Designing a minibinder against a DUF4177 domain protein

The binder covers a surface made of a helix, the loop leading into it and several neighbouring strands, where nonpolar side chains mingle with polar and charged ones. This surface belongs to a DUF4177 domain-containing protein from Bacteroidales, and the sequence shown may be one domain of that protein.

Target sequence: MRKALFILLVTFSICCFSQGSKYVYARAQWGDKSTCLFYLNDQNPKAKYAEKKDYVLKNDKGEVMHFKHTMEFVNYLANQGWELMQVADISLINFDSETHFYFRKPQSEFTREELDKIIRKE

Starting binder, a helical miniprotein of 75 residues: SLSEEERERRIRRIAREYIKEMEENGALEIFKSLDERSQRAFFRQLIRQVAKEYDFNEEEKDRMMRILEELVAER

Here is the predicted structure of the unmutated complex.
Amino acid sequence: MRKALFILLVTFSICCFSQGSKYVYARAQWGDKSTCLFYLNDQNPKAKYAEKKDYVLKNDKGEVMHFKHTMEFVNYLANQGWELMQVADISLINFDSETHFYFRKPQSEFTREELDKIIRKE
Amino acid sequence: SLSEEERERRIRRIAREYIKEMEENGALEIFKSLDERSQRAFFRQLIRQVAKEYDFNEEEKDRMMRILEELVAER
């Protein structure tokens, strides 16, 4: 059955079409050594030197954060104002899978300076 | 070395501890707001992590999924 492919297509379509809805969107996943990789929707995917380590979630002091399990980083992000929208298993080319967590946060919770760094203009 | 009944009790104890933690920190409400496919993906990731810590085989992973689903349904 192609349920996973159908869900994937619907999920990506929703994310793309929601760009005009006054939200910032983000994707999270587990990183190495109990870390969380956190990708904002305006981070340039064509950044050819970006590596997974560049997306490791850090606290306000710039320190790498570590989480015991999934509910810890989900709860941390929720306490920062992020709403968990969907969780999806993504099949990789080598038959492994990754679990992706899709979050959104109202733009009204960001300063203008923060939005200028995040939101890509037209 | 553990009997099948002892393994079942251990898996159920571990699952109850995670569900209780989710209740206490508010994550269960977040989890329940997700559709069923997202809920399963969430639990699959949790089970991957638990399986590494407790060295679960595939049968134990499957059993834990069923137990987690039962525990959520009771709430």

All structures here are computed rather than measured, and the effect of each change is inferred from those predictions. Each step makes one replacement in the binder and compares the result with the parent, meaning the best design up to that point.

1. Problem: What does Q49T, in the binder's third helix, do to the design? Solution: Predicted affinity is lower. The parent's Gln49 rests against Trp30 and His69 of the target, whereas the threonine variant cannot be placed on the target with confidence. A short, branched side chain probably lacks the reach and shape that suit this spot. Gln49 stays.

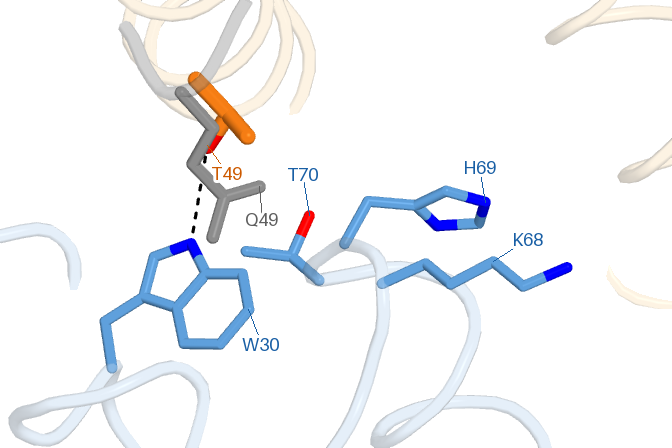
Q49T beside target Trp30, Lys68, His69 and Thr70, with the old side chain gray, the new one orange and target residues blue. The close-ups each come from a single predicted structure, whose polar contacts are dashed; the text follows the consensus of the predictions, so the two can differ.

2. Problem: How does R44V, in the same helix, compare with the parent? Solution: It brings a predicted loss. Binder Arg44 forms a salt bridge with target Asp89, a pairing that a short, uncharged valine cannot make. The variant has no reliable binding position, plausibly because that attraction is gone, and the arginine is kept.

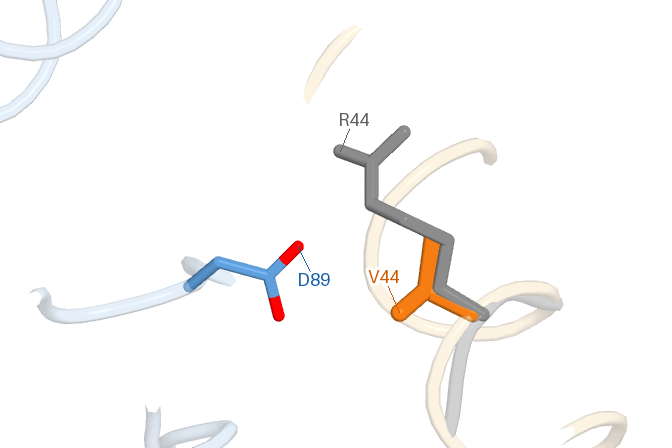
R44V overlaid on the parent's pose, next to target Asp89.

3. Problem: What follows from Q45M, one position further along? Solution: The replacement is predicted to be harmful and is dropped. Binder Gln45 hydrogen-bonds to target Thr99 and lies against both Thr99 and Phe101. Methionine is similar in length but a poor hydrogen-bond partner, and the model finds no convincing complex for it. The site seems to need a polar group.

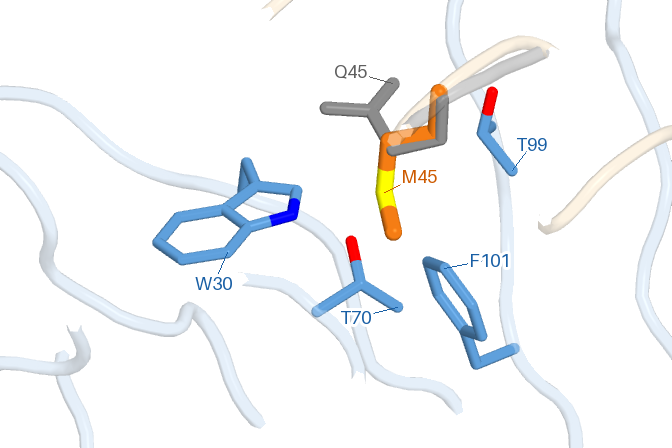
Q45M set into the parent's pose among target Trp30, Thr70, Thr99 and Phe101.

4. Problem: What happens when E21R reverses a charge in the binder's first helix? Solution: Predicted affinity falls. Binder Glu21 hydrogen-bonds to target His69 but also sits near the like charge of target Glu72, so a positive residue might look attractive. Yet the arginine variant's placement is uncertain, suggesting that the acid's pairing with the loop outweighs any repulsion. The parent is unchanged.

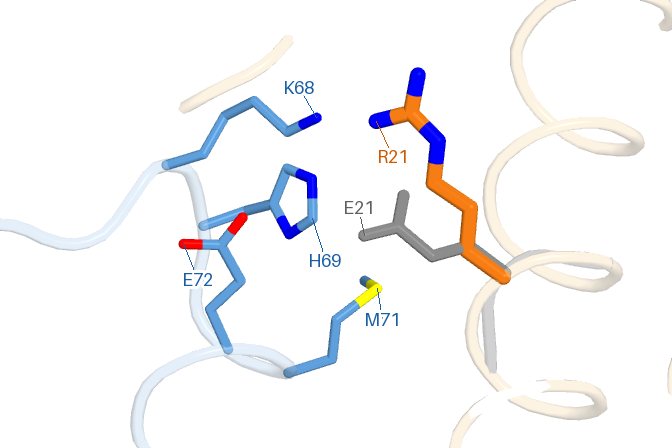
E21R superimposed on the parent's pose, with target Lys68, His69, Met71 and Glu72.

5. Problem: What is the effect of R37A, which trims a side chain in the third helix? Solution: It is predicted to be harmless, leaving the design about level with the parent. Binder Arg37 only grazes target Val87, and alanine does the same, so there appears to be little to lose or gain. The parent keeps its arginine.

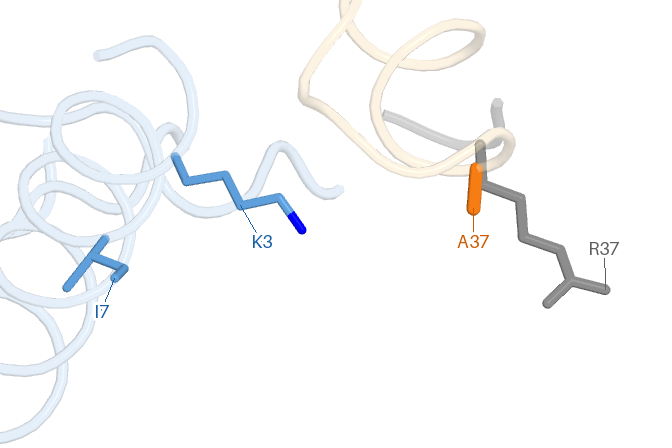
R37A shown with target Lys3 and Ile7.

6. Problem: How does the design respond to F42R, in the middle of the third helix? Solution: The result is a predicted loss. Binder Phe42 nestles among Met71, Val87 and Phe101 of the target, and with arginine no dependable pose emerges. These nonpolar neighbours suit an aromatic ring and would offer little to offset the cost of burying a charge. Phe42 remains.

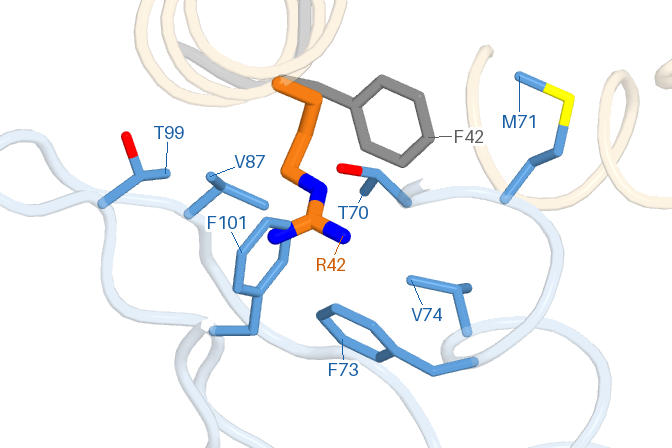
F42R laid onto the parent's pose, near target Met71, Val74, Val87 and Phe101.

7. Problem: What does K61F, in the binder's fourth helix, bring? Solution: Predicted affinity is higher, and this design becomes the parent. Neither the lysine nor the phenylalanine makes lasting contact with the target, so the contacts do not explain the result. An effect on the packing of the binder's own helices is one possibility.

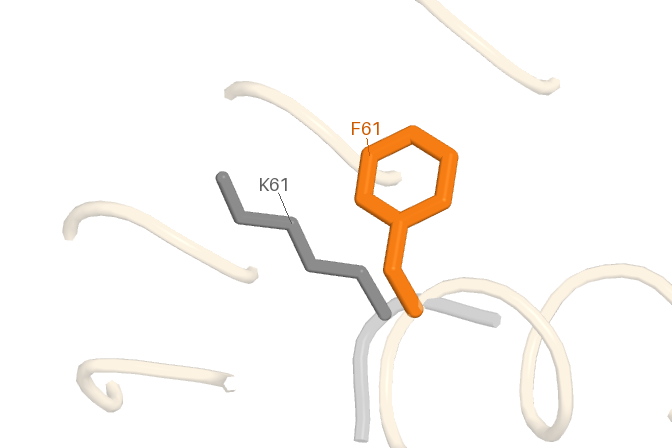
K61F, with no target residue close enough to be drawn.

8. Problem: How does F31N, in the binder's second helix, fare? Solution: It gives a predicted gain and is carried forward. Binder residue 31 has no consistent contact with the target as either phenylalanine or asparagine, but nearby binder Leu34 now leans on target Met85. Removing the large ring may let the loop after this helix settle closer to the target's strand.

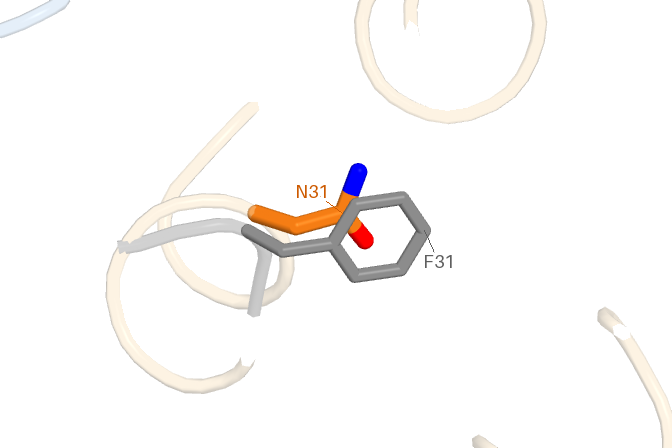
F31N, with no target residue within drawing range.

9. Problem: What comes of placing an aromatic ring in the third helix with Q49F? Solution: Predicted affinity is much lower, so Gln49 is retained. In this parent the glutamine touches target Trp30 and His69 and hydrogen-bonds to the backbone of Thr70. Phenylalanine cannot make that bond, and its complex is poorly defined. Together with threonine, it suggests that the site favors a long, slender side chain with a polar tip.

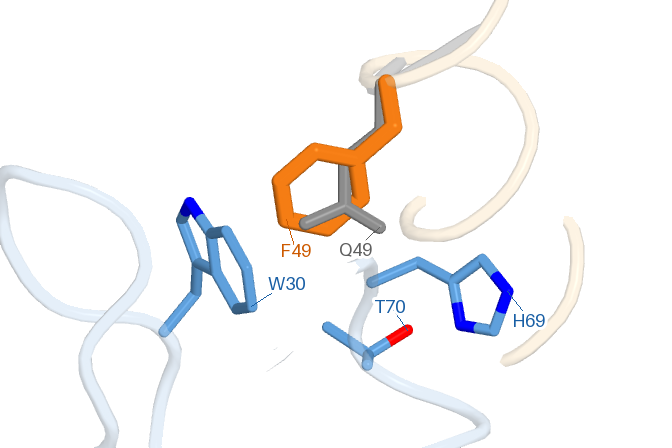
Q49F overlaid on the parent's pose, beside target Trp30, His69 and Thr70.

10. Problem: What does shortening a third-helix side chain with Q45S achieve? Solution: The replacement is predicted to be helpful and joins the parent. Binder Gln45 lies against target Thr70, Thr99 and Phe101 and hydrogen-bonds to Thr99; serine keeps these neighbours but bonds to Thr70 instead. Binder Asn25 and the backbone of Ala27 also gain hydrogen bonds to target Asn75. Unlike methionine, serine preserves a polar group, and its small size may let the binder sit more snugly.

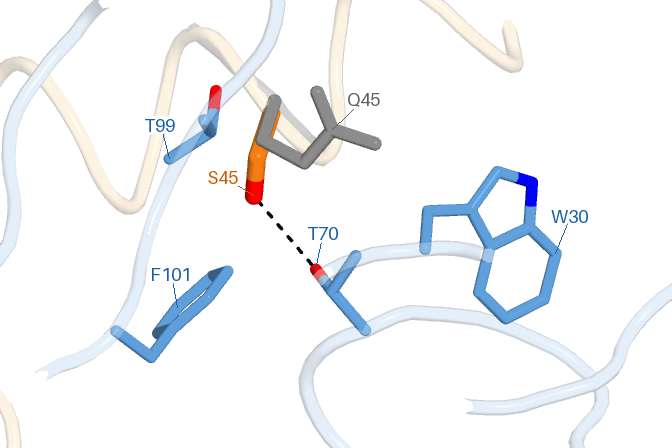
Q45S among target Trp30, Thr70, Thr99 and Phe101.

11. Problem: How does F42L, an exchange of one nonpolar residue for another, turn out? Solution: There is a large predicted loss. Binder Phe42 by now reaches target Met71, Val74, Leu84, Val87 and Phe101, of which leucine keeps only Met71 and Val87. Binder Tyr18 also slips off Met71, and Glu21 stops packing against His69 and Met71. The pocket apparently needs the ring's breadth as well as its nonpolar character, and Phe42 is kept.

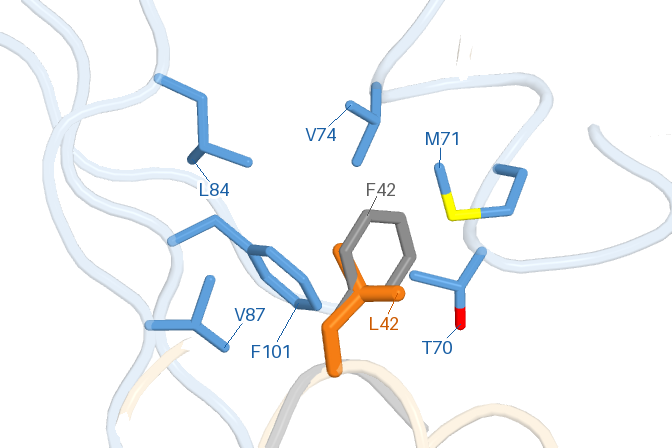
F42L surrounded by target Thr70, Met71, Val74, Leu84, Val87 and Phe101.

12. Problem: Where does R48Y, in the third helix, leave the design? Solution: Predicted affinity drops sharply. Binder Arg48 makes a salt bridge with target Asp89 and hydrogen bonds with Ser97 and Thr99, while tyrosine merely rests on Ser97. A neutral ring with a hydroxyl seems a poor substitute for arginine's charged head, which can serve several partners at once. The replacement is discarded.

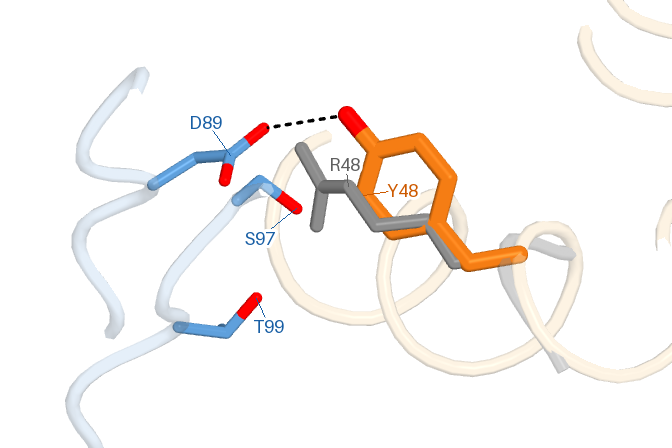
R48Y facing target Asp89, Ser97 and Thr99.

13. Problem: What does S38G, early in the third helix, change? Solution: It is predicted to be very harmful, and Ser38 stays. The serine sits against target Gln86 and Val87 and hydrogen-bonds to the Val87 backbone; glycine only brushes Val87. Binder Leu34 gains contact with Val87, but Phe42 loses it, and the links from binder Glu21 to target Lys68 and from binder Ala27 to target Asn75 disappear. The hydroxyl probably helps fix the helix against the strand, and glycine may also loosen the helix itself.

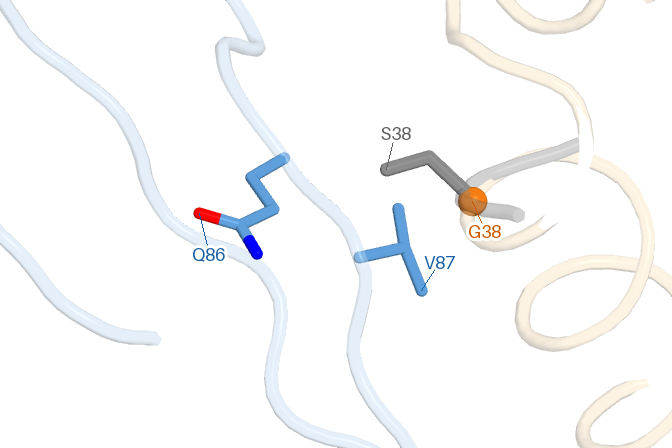
S38G next to target Gln86 and Val87.

14. Problem: What results from adding bulk to the third helix with A41W? Solution: A large predicted loss follows. Binder Ala41 fits against target Val87 and Ala88, and tryptophan extends this contact to Asp89, while binder Phe42 picks up target Thr70. However, binder Glu21 loses its salt bridge to Lys68 and its packing on His69, and the Ala27 backbone lets go of Asn75. The big ring may tilt the binder, trading distant contacts for local ones. Alanine is retained.

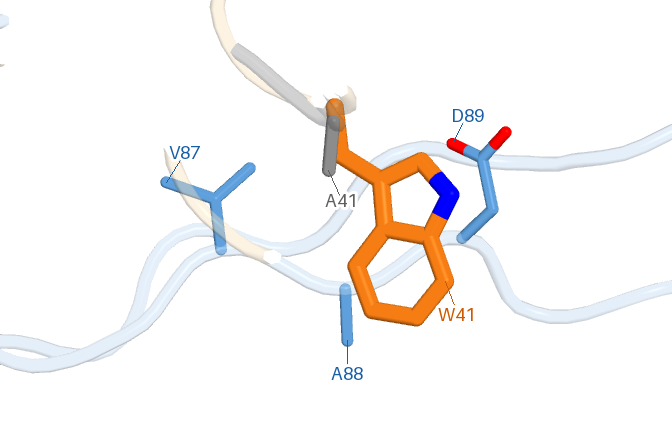
A41W against target Val87, Ala88 and Asp89.

15. Problem: What does E21K, in the first helix, do to this parent? Solution: Predicted affinity is far lower. Binder Glu21 now forms a salt bridge with target Lys68, hydrogen-bonds to His69 and lies against His69 and Met71. Lysine would bring a like charge up to Lys68 and, as with arginine, the model cannot settle on a complex. This loop appears to prefer an acid despite the nearby Glu72, so Glu21 remains.

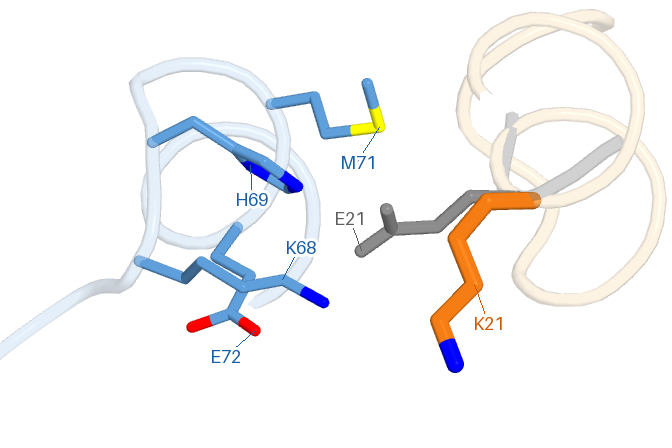
E21K set into the parent's pose, near target Lys68, His69, Met71 and Glu72.

16. Problem: How does N25S, at the end of the first helix, compare? Solution: It yields a predicted gain and becomes the parent. Binder Asn25 packs against target Asn75 and hydrogen-bonds to it through both side chain and backbone. Serine keeps only a side-chain bond, and the bond from the binder's Ala27 backbone to Asn75 is lost too. The thinner contacts do not account for the gain, though a small hydroxyl seems sufficient here.

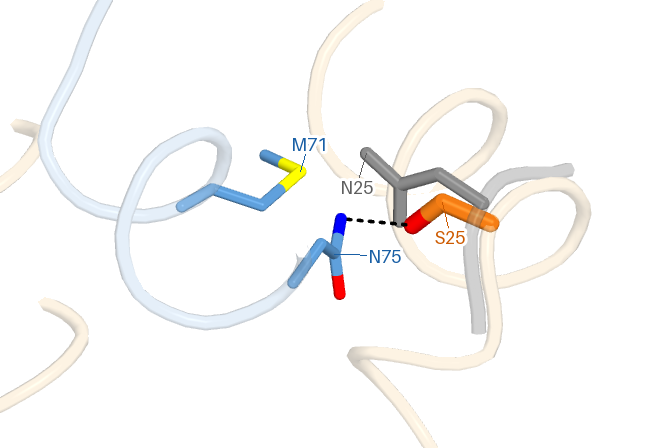
N25S alongside target Met71 and Asn75.

17. Problem: What does E21K do in the parent that carries Ser25? Solution: Again the predicted loss is large. Binder Glu21 still pairs with target Lys68 and His69, and the lysine variant again lacks a trustworthy pose. The repeat supports the idea that a positive charge is unsuited to this position, and the glutamate stays.

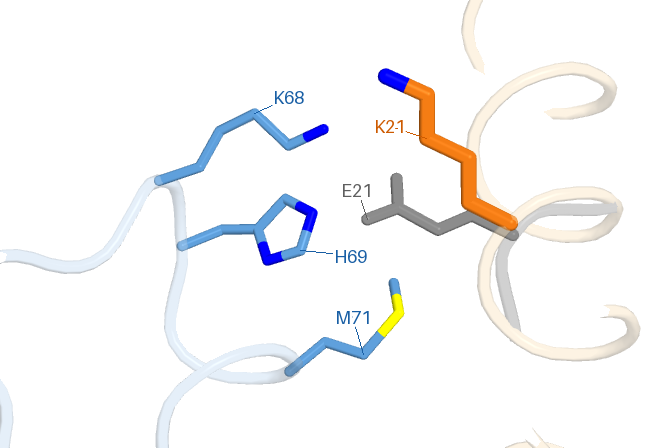
E21K superimposed on the Ser25 parent's pose, with target Lys68, His69 and Met71.

18. Problem: What is the outcome of M22V, in the first helix? Solution: Predicted affinity falls steeply, and Met22 is kept. Both side chains touch target Met71, so the differences show up elsewhere. Binder Phe42 leaves target Leu84, Ser45 leaves Phe101, and Gln49 moves its hydrogen bond from the backbone of Lys68 to that of Thr70. Valine is shorter, branched and less comfortable in a helix, and it may alter how the first helix supports the third.

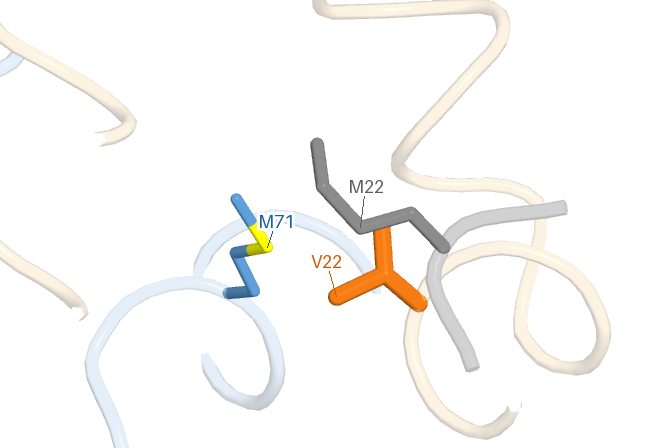
M22V beside target Met71.

19. Problem: How does A27Q, in the second helix, affect the design? Solution: It is predicted to be strongly harmful and is not kept. Binder Ala27 tucks against target Met71, whereas glutamine lies on Asn75 instead. Binder Phe42 gains contact with Thr70 and Ser45 bonds to Trp30, but Glu21 and Gln49 lose their bonds to target Lys68, and Ile30 leaves Val74. The longer polar side chain probably does not fit alanine's niche and shifts the binder.

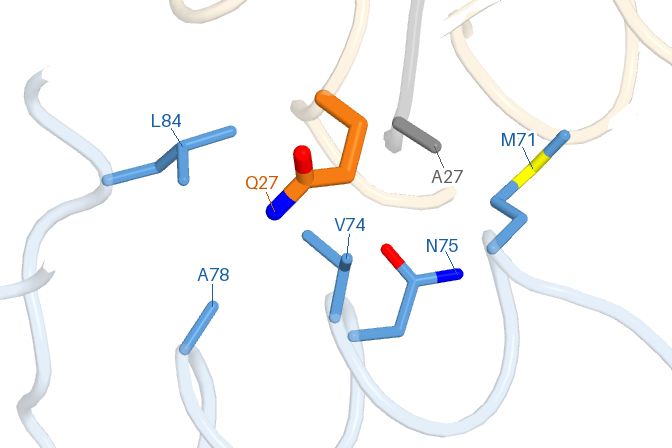
A27Q near target Met71, Val74, Asn75, Ala78 and Leu84.

The best design overall is the one from step 16, carrying K61F, F31N, Q45S and N25S. Its modelled interface is confident, and its predicted affinity is much higher than that of the starting binder.

Final binder: SLSEEERERRIRRIAREYIKEMEESGALEINKSLDERSQRAFFRSLIRQVAKEYDFNEEEFDRMMRILEELVAER

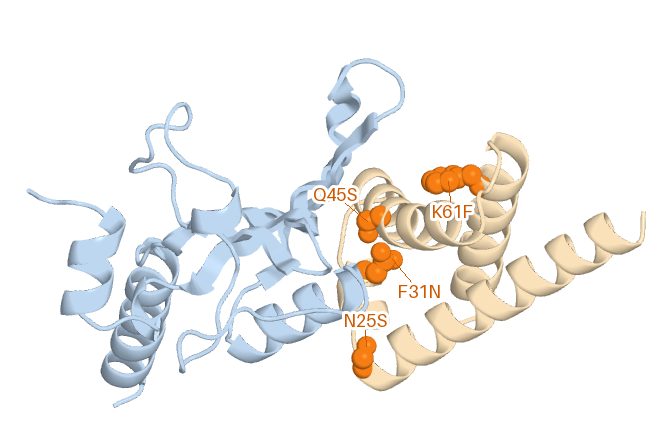
The whole final complex, with the target pale blue, the binder pale orange and the side chains that differ from the start as orange spheres.

The predictions favor a binder that fills the target's nonpolar patch of Met71, Val74, Leu84, Val87 and Phe101 with a broad aromatic ring, as Phe42 does. Around that ring they prefer methionine over valine at binder position 22 and small alanines at 27 and 41. Binder Ile30 and Leu34 add nonpolar contact, though neither is varied here.

At the edges, the predictions favor matched charges and hydrogen bonds. Binder Arg44 and Arg48 meet target Asp89, while Glu21 and the long, polar Gln49 engage the loop at Lys68 and His69. Serines suit binder positions 25, 38 and 45, bonding to target Asn75, the Val87 backbone and Thr70 respectively. Away from the contact surface, Asn31 and Phe61 are favored for less certain reasons.

The changes to avoid, by these predictions, are a positive charge at binder position 21, a smaller or charged residue at 42, added bulk at 27 or 41, threonine in place of Gln49, and the loss of the polar or charged groups at 38, 44, 45, 48 and 49.